# Substitutions in a nanobody against a DUF1330 protein

The target was a DUF1330 domain-containing protein from Desulfobacterales: MAFIEPTGRQLKKLSEMKHEGPIVMVNLLKLKKGGGQESYAKYSDASLKIVQKIGGRVIYFGKYMMPVIGDGDWDGVLLVEYPSIEAFFEMVNSPEYKATVHHRSEALEDSRLWATRPIA

The starting nanobody, numbered sequentially along its chain, was: QVQLVESGGGLVQAGGSLRLSCAASGSVSVINVWGWYRQAPGKERELVAAILIGDRIIYADSVKGRFTISRDNAKNTVYLQMNSLKPEDTAVYYCNFRNFSIGKILSGPDAYWGKGTPVTVSS

Predicted complex (target, then binder):
């Protein structure tokens, strides 16, 4: 079962969370073979500029190796810090983002996107 | 393609200060790493300071507390503020820029070097 796009219910729930301060989005990415890397590049080249403009930054990216516990089959792991939940929504609601997000959907065979709060 | 332009070097007396700049233009990725290196005559090039992924900053032990690396993302520019300069800091200083594309995460970064800017600290 593949998970590519957020549901409206999940986005509403996030927007209603009472959280002040930065959040970190955990991205697990599995690219489609035969063009997934190219499609994801179009998306990320555009979207990361938006992330930077709103005060976000990439704090980690790594090439997936193997599951040490459990299962999973991924290509990459990307952690993106946003200065707030509101900043994340400023990005996803922007016309610039909406113009590029289809490249993400076209690129991915599977994904996870988890909102987390930094504790340490 | 990325082009780097260094500036700010020169001659200064011991105890003085200089600020080096390195501006990147062209196809600059949002994800990038900056470094300042130096090479004194007859010595190997050594790392002076770097801004890594996640804005983690490292310094060579010989410059800690005297040098500060910083950047301005809007100008795609890295700086090296060099205070309390010593004759031992005399070298050619090079900026290094590494460009990462997330969509090409399976490839390595593109790396670029500046031409170098001489710094001379007189006693």
């Amino acid at each position: 079962m593949a998970f590519i796009e957020p549901t409206g219910r999940q986005l509403k729930k996030l927007s209603e969370m009472k959280h002040e301060g930065p959040i970190v989005m955990v991205n697990l990415l599995k690219l489609k073979k035969g063009g997934g890397q190219e499609s994801y590049a179009k998306y990320s080249d555009a979207s990361l500029k938006i992330v930077q403009k709103i005060g976000g930054r990439v704090i980690y990216f790594g090439k997936y190796m193997m599951p040490v516990i459990g299962d999973g089959d991924w290509d990459g792991v990307l952690l993106v810090e946003y200065p707030s939940i509101e900043a994340f929504f400023e990005m996803v609601n922007s016309p610039e983002y909406k113009a590029t997000v289809h490249h993400r959907s076209e690129a991915l065979e599977d994904s996870r996107l988890w909102a987390t709060r930094p504790i340490a | 393609q990325v082009q780097l332009v260094e500036s700010g070097g020169g001659l200064v007396q011991a105890g003085g200060s200089l600020r080096l700049s390195c501006a990147a233009s062209g196809s600059v990725s949002v994800i990038n790493v900056w470094g300042w290196y130096r090479q004194a005559p007859g010595k190997e090039r050594e790392l002076v300071a770097a801004i890594l992924i996640g804005d983690r900053i490292i310094y060579a032990d010989s410059v800690k507390g005297r040098f500060t690396i910083s950047r301005d993302n809007a100008k795609n520019t890295v700086y090296l503020q060099m205070n309390s300069l010593k004759p031992e800091d005399t070298a050619v200083y090079y900026c290094n820029f590494r460009n990462f594309s997330i969509g090409k995460i399976l490839s390595g970064p593109d790396a670029y070097w500046g031409k170098g800017t001489p710094v001379t600290v007189s006693s």

All structures and binding changes here were predicted by computation, not measured.

Design 1. Lys104Tyr was predicted to bind about as well as the starting nanobody, which remained the reference, meaning the best design so far. In the binder's CDR3 loop, lysine had only grazed target Gln37, whereas tyrosine lay against Gln37, Glu38 and Ala41. Binder Leu106 gained a backbone hydrogen bond to target Gln37, but binder Asp55 lost its salt bridge to target Arg57, so the changes may have cancelled out.

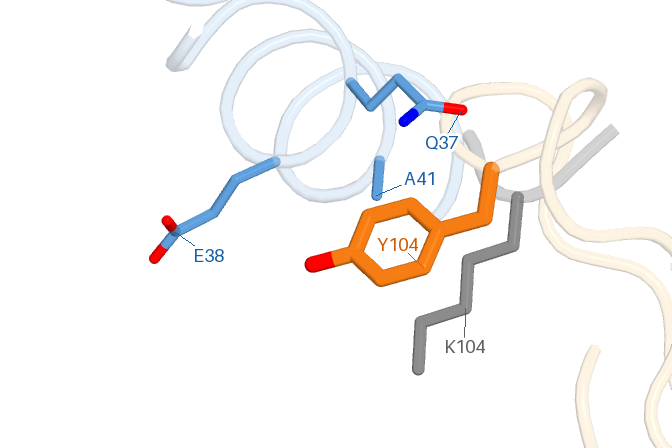
Lys104Tyr beside target Gln37, Glu38 and Ala41, with the old side chain in gray, the new one in orange and target residues in blue. These views use one predicted model apiece and draw its polar contacts as dashes; the text follows the consensus of the predictions, so the two can differ.

Design 2. Ile53Pro/Ile102Leu/Gly103Pro was expected to be a weaker binder. In the reference, Ile53 in CDR2 rested on target Ile59, while Ile102 in CDR3 nestled among target Tyr40, Ser44, Leu48, Phe61 and Leu78, with Gly103 skimming the nearby helix. The variant could not be placed reliably on the target. The prolines may have distorted the loops, but no single substitution could be blamed.

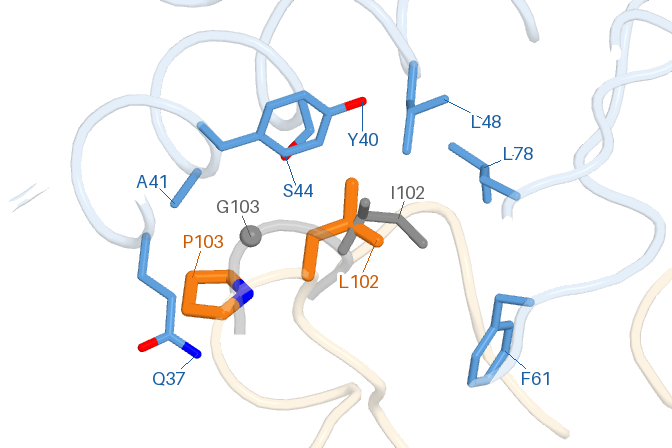
Ile102Leu/Gly103Pro with target residues including Tyr40, Ser44, Leu48 and Phe61.

Design 3. Ile53Ala was predicted to bind worse. No dependable binding arrangement emerged, but alanine's lone methyl group was probably too small to replace isoleucine's hydrophobic contact with Ile59 on a target strand.

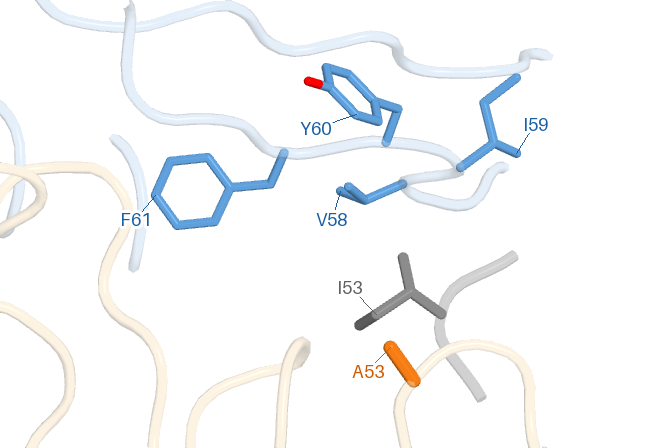
Ile53Ala beside target Val58, Ile59, Tyr60 and Phe61.

Design 4. Ala111Ser left predicted binding essentially unchanged. This CDR3 alanine had no lasting contact with the target, and the variant's placement was uncertain, so the contacts said little about the added hydroxyl.

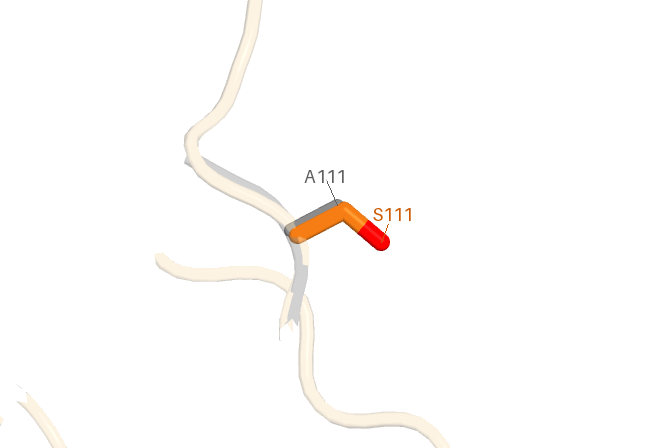
Ala111Ser overlaid on the reference's pose, with no target residue close enough to draw.

Design 5. With Gly54Arg, the nanobody was expected to be a weaker binder. Gly54 in CDR2 had formed a backbone hydrogen bond to target Arg57, and the variant had no reliable placement. A bulky side chain may have crowded this close approach, perhaps with added repulsion between the arginines.

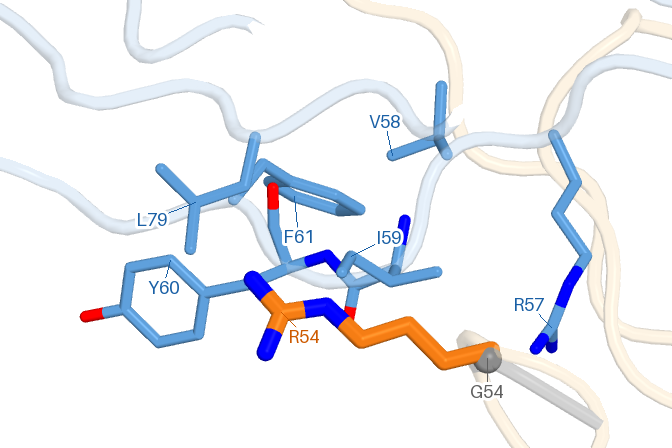
Gly54Arg overlaid on the reference's pose, near target Arg57 through Phe61 and Leu79.

Design 6. Gly103Ser made no appreciable difference to predicted binding. Serine sat more snugly against target Gln37 and Ala41 than glycine had, but binder Ile102 lost contact with target Leu48, possibly offsetting the gain.

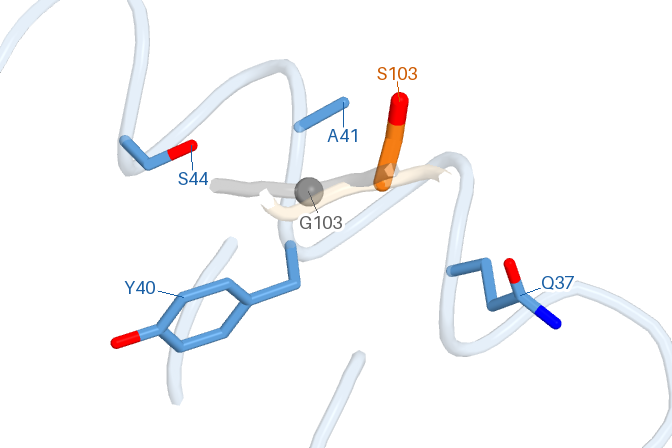
Gly103Ser with target Gln37, Tyr40, Ala41 and Ser44.

Design 7. Ser101Asn was predicted to bind much like the reference. The CDR3 serine had brushed target Asp45, and asparagine made only glancing contact with Ala41, Ser44, Asp45 and Phe61. A new backbone hydrogen bond between binder Ile105 and target Gln37 brought no evident benefit.

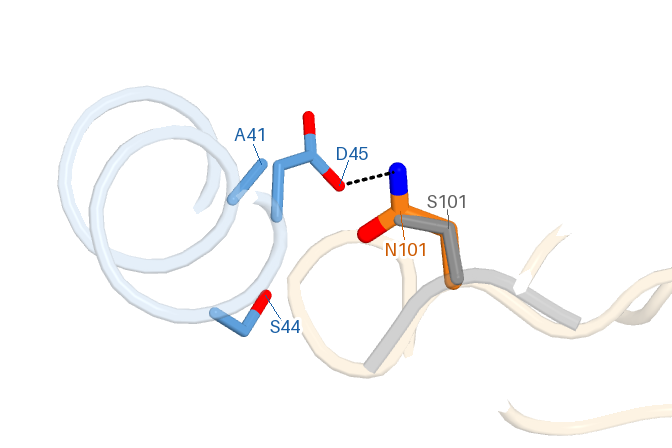
Ser101Asn near target Ala41, Ser44 and Asp45.

Design 8. Leu106Asn was predicted to bind better and became the reference. This CDR3 position traded leucine's packing against target Gln37 for a hydrogen bond to target Lys63. An amide probably suited these polar surroundings better than a hydrocarbon did, even though binder Ile102 lost its contact with target Leu48.

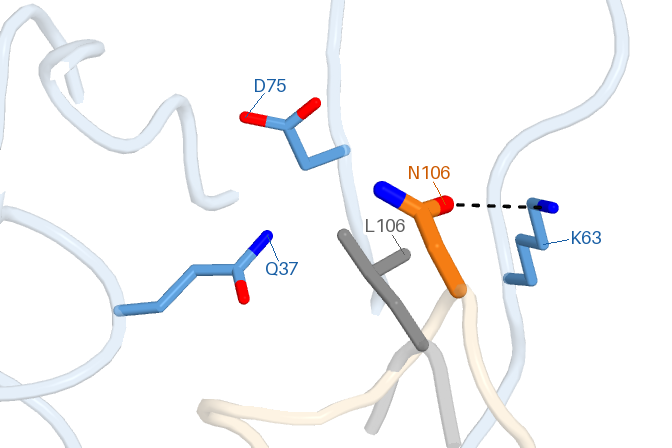
Leu106Asn with target Gln37, Lys63 and Asp75.

Design 9. Gly54Met was expected to be a much weaker binder. Where glycine's backbone had bonded to target Arg57, the methionine variant yielded no trustworthy arrangement. Since methionine is uncharged, this pointed toward limited room or a need for glycine's backbone flexibility.

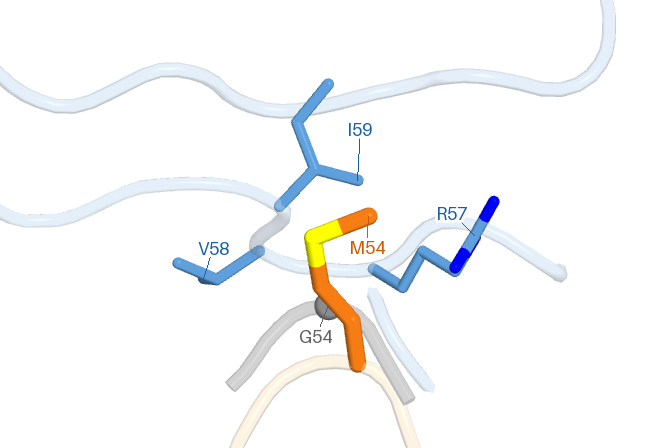
Gly54Met beside target Arg57, Val58 and Ile59.

Design 10. Ser29Arg was expected to be a stronger binder and was carried forward alongside Asn106. The CDR1 serine had made no consistent contact, but arginine formed a salt bridge with Asp45 on a target helix. Its length and positive charge apparently let it engage an acidic group beyond serine's reach.

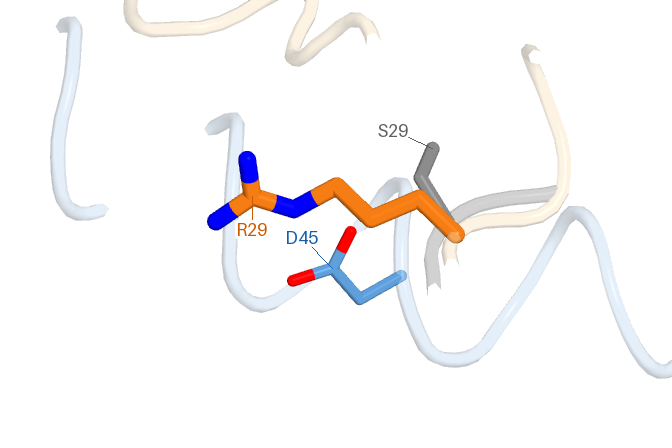
Ser29Arg with target Asp45.

Design 11. For Ser101Tyr, the prediction was worse binding. Serine had lightly touched target Ala41 and Phe61, and tyrosine merely grazed Phe61. Meanwhile, binder Ile31 and Phe100 both lost their packing against that target ring, suggesting that the bulky newcomer disturbed its neighbors without replacing their contacts.

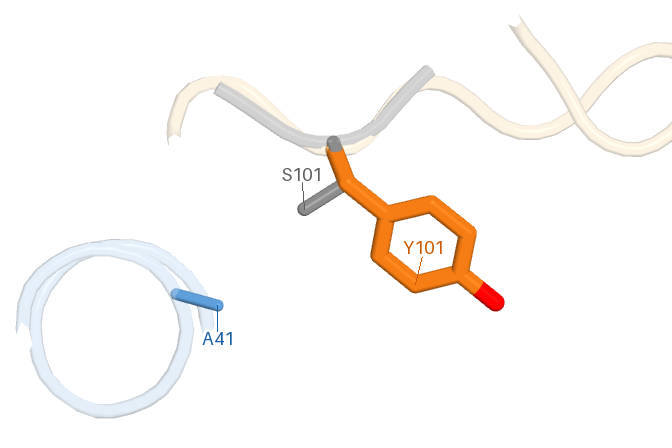
Ser101Tyr near target Ala41.

Design 12. Ile102Pro was predicted to bind better and joined the reference. Proline kept isoleucine's contacts with target Tyr40, Phe61 and Leu78 and also settled against Ser44. Its compact ring may have fitted this largely hydrophobic patch between helix and strands while steadying CDR3.

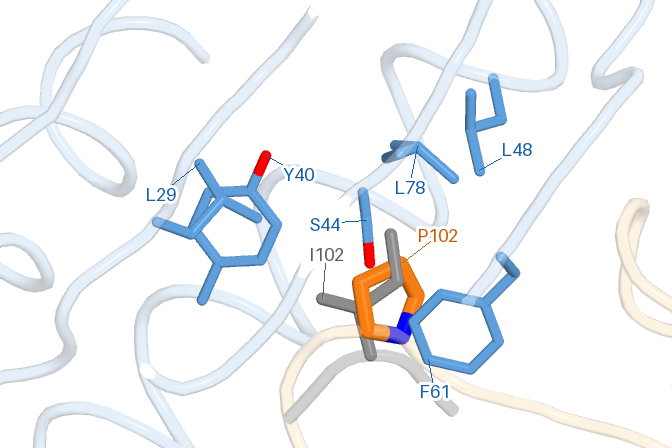
Ile102Pro among target residues including Tyr40, Ser44, Phe61 and Leu78.

Design 13. Ile53Val/Lys104Tyr/Ser107Glu was expected to be a stronger binder, and all three substitutions were kept. Valine preserved isoleucine's packing on target Val58, Ile59 and Tyr60. Tyrosine lay along target Gln37, Glu38 and Ala41, where lysine had made only slight contact, and glutamate just reached Gln37, which serine had not. Hydrogen bonds from binder Gly54 to target Arg57 and from binder Asn106 to target Lys63 disappeared. The tyrosine's broader packing may have contributed, but it had made no difference alone in design 1, so the credit belonged to the combination.

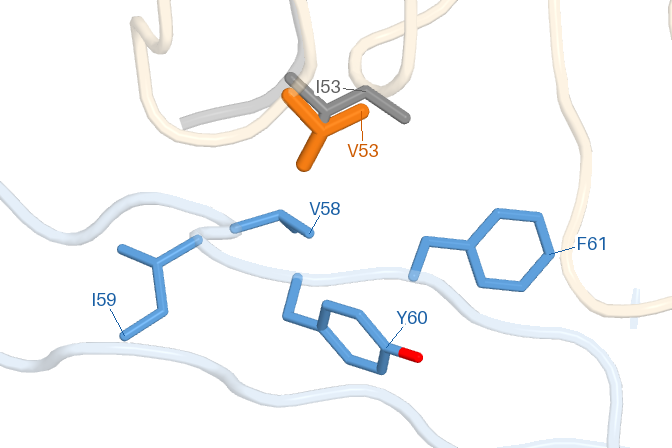
Ile53Val beside target Val58, Ile59, Tyr60 and Phe61.

Design 14. Gly54Ile was predicted to bind worse. Glycine had skimmed target Arg57, Val58 and Ile59. Isoleucine pressed against Ile59, but binder Val53 lost its hold on target Val58, Ile59 and Tyr60. The added bulk seemed to displace its neighbor from the strand, and a new hydrogen bond from binder Glu107 to target Gln37 did not compensate.

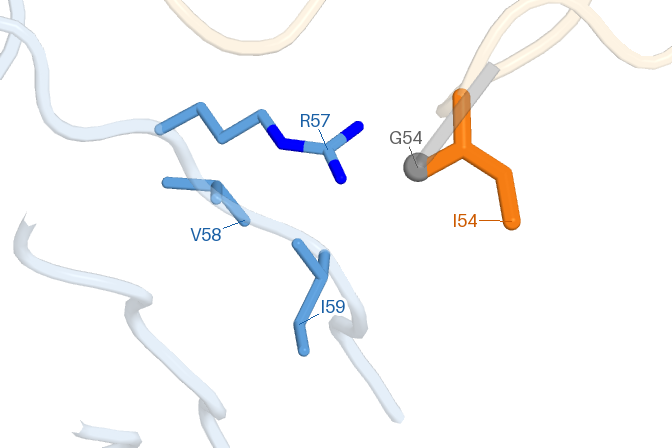
Gly54Ile with target Arg57, Val58 and Ile59.

Design 15. Val28Ile was expected to bind about equally well and was not kept. Neither side chain at this CDR1 position stayed in contact with the target, which probably explained why the extra carbon mattered little.

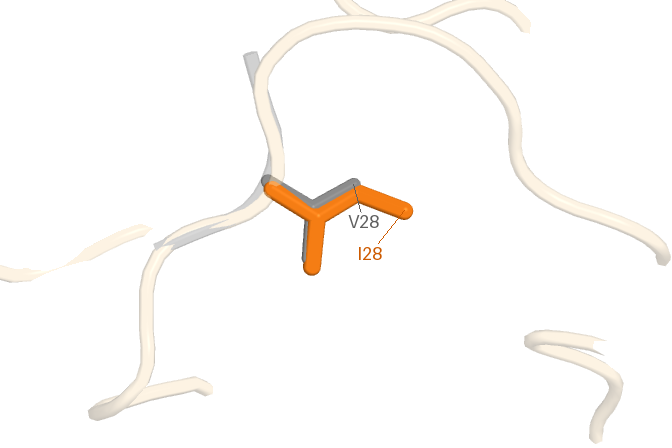
Val28Ile, with no target residue close enough to draw.

Design 16. Arg29Ser/Val53Ile/Tyr104Lys was predicted to bind far worse. Restoring these starting residues removed the salt bridge to target Asp45, position 53's contact with target Val58 and the tyrosine's packing along the helix. Binder Ile31 and Ile105 also parted from target Phe61 and Asp75, respectively, although Gly54 regained its backbone bond to target Arg57. The cost of each reversal could not be separated.

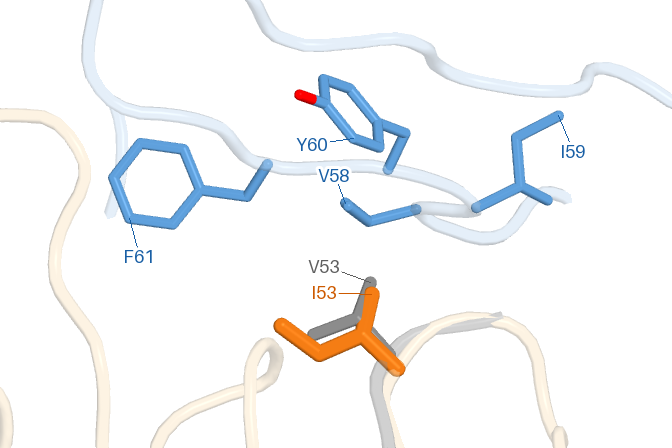
Val53Ile near target Val58, Ile59, Tyr60 and Phe61.

Design 17. Phe100Trp was expected to make a weaker binder. Either aromatic side chain in CDR3 rested against target Phe61, and the variant even recovered the hydrogen bonds from Gly54 to target Arg57 and from Asn106 to target Lys63. The contacts did not explain the decline.

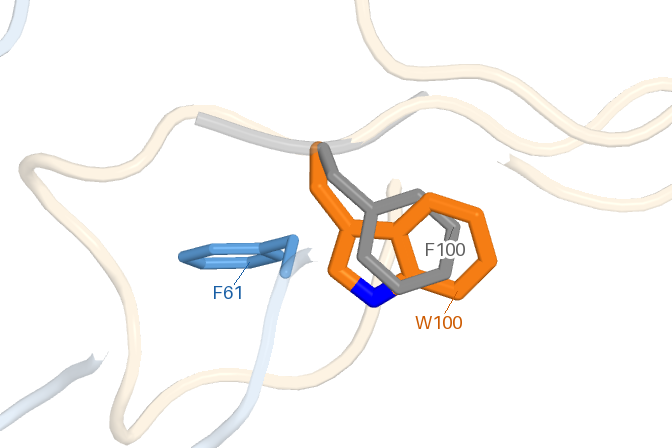
Phe100Trp beside target Phe61.

Design 18. With Tyr104Arg, the nanobody was predicted to bind worse. Tyrosine had covered target Gln37, Glu38 and Ala41, whereas arginine only brushed Gln37 and Ala41 and formed no salt bridge with Glu38. Binder Ile105 lost contact with target Asp75, although Asn106 regained its bond to target Lys63. In this setting, a flat ring seemed to suit the helix better than a flexible, charged chain.

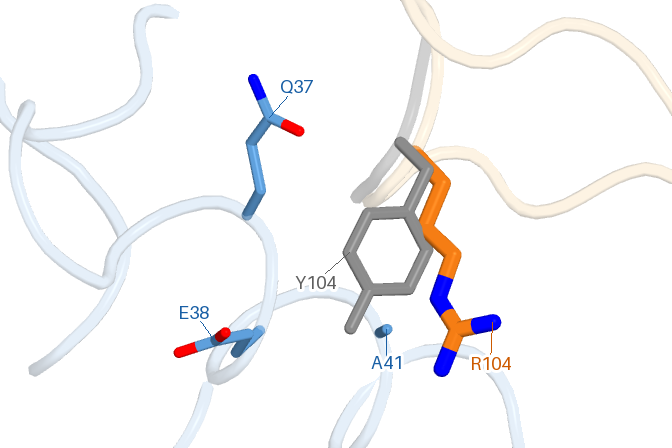
Tyr104Arg with target Gln37, Glu38 and Ala41.

Design 13 was the best overall and was predicted to bind far better than the start, with a confidently modelled interface. It carried Ser29Arg/Ile53Val/Ile102Pro/Lys104Tyr/Leu106Asn/Ser107Glu: QVQLVESGGGLVQAGGSLRLSCAASGSVRVINVWGWYRQAPGKERELVAAILVGDRIIYADSVKGRFTISRDNAKNTVYLQMNSLKPEDTAVYYCNFRNFSPGYINEGPDAYWGKGTPVTVSS

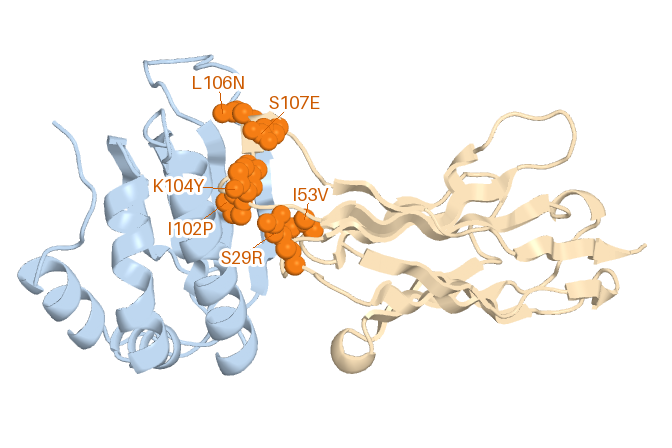
The final complex, with the target in pale blue, the binder in pale orange and side chains that differ from the start as orange spheres.

The predictions favored a binder that surrounded target Phe61 with hydrophobic side chains, here Ile31, Phe100, Pro102 and Ile105, with the compact proline also meeting target Tyr40 and Ser44. Along the target's strand, a branched hydrophobic residue at binder position 53 covered Val58 through Tyr60. On the helical side, binder Val30 rested on target Leu48, Lys49 and Gln52, and an aromatic ring at 104 lay over target Gln37, Glu38 and Ala41.

Around this packing, the favored design had complementary polar groups: binder Arg29 paired with target Asp45, binder Asp55 with target Arg57, and binder Asn106 hydrogen-bonded to target Asp75 in the final model, or to Lys63 in some others. The predictions argued for keeping glycine at binder position 54 and for avoiding alanine at 53, tryptophan at 100, tyrosine at 101 and arginine at 104.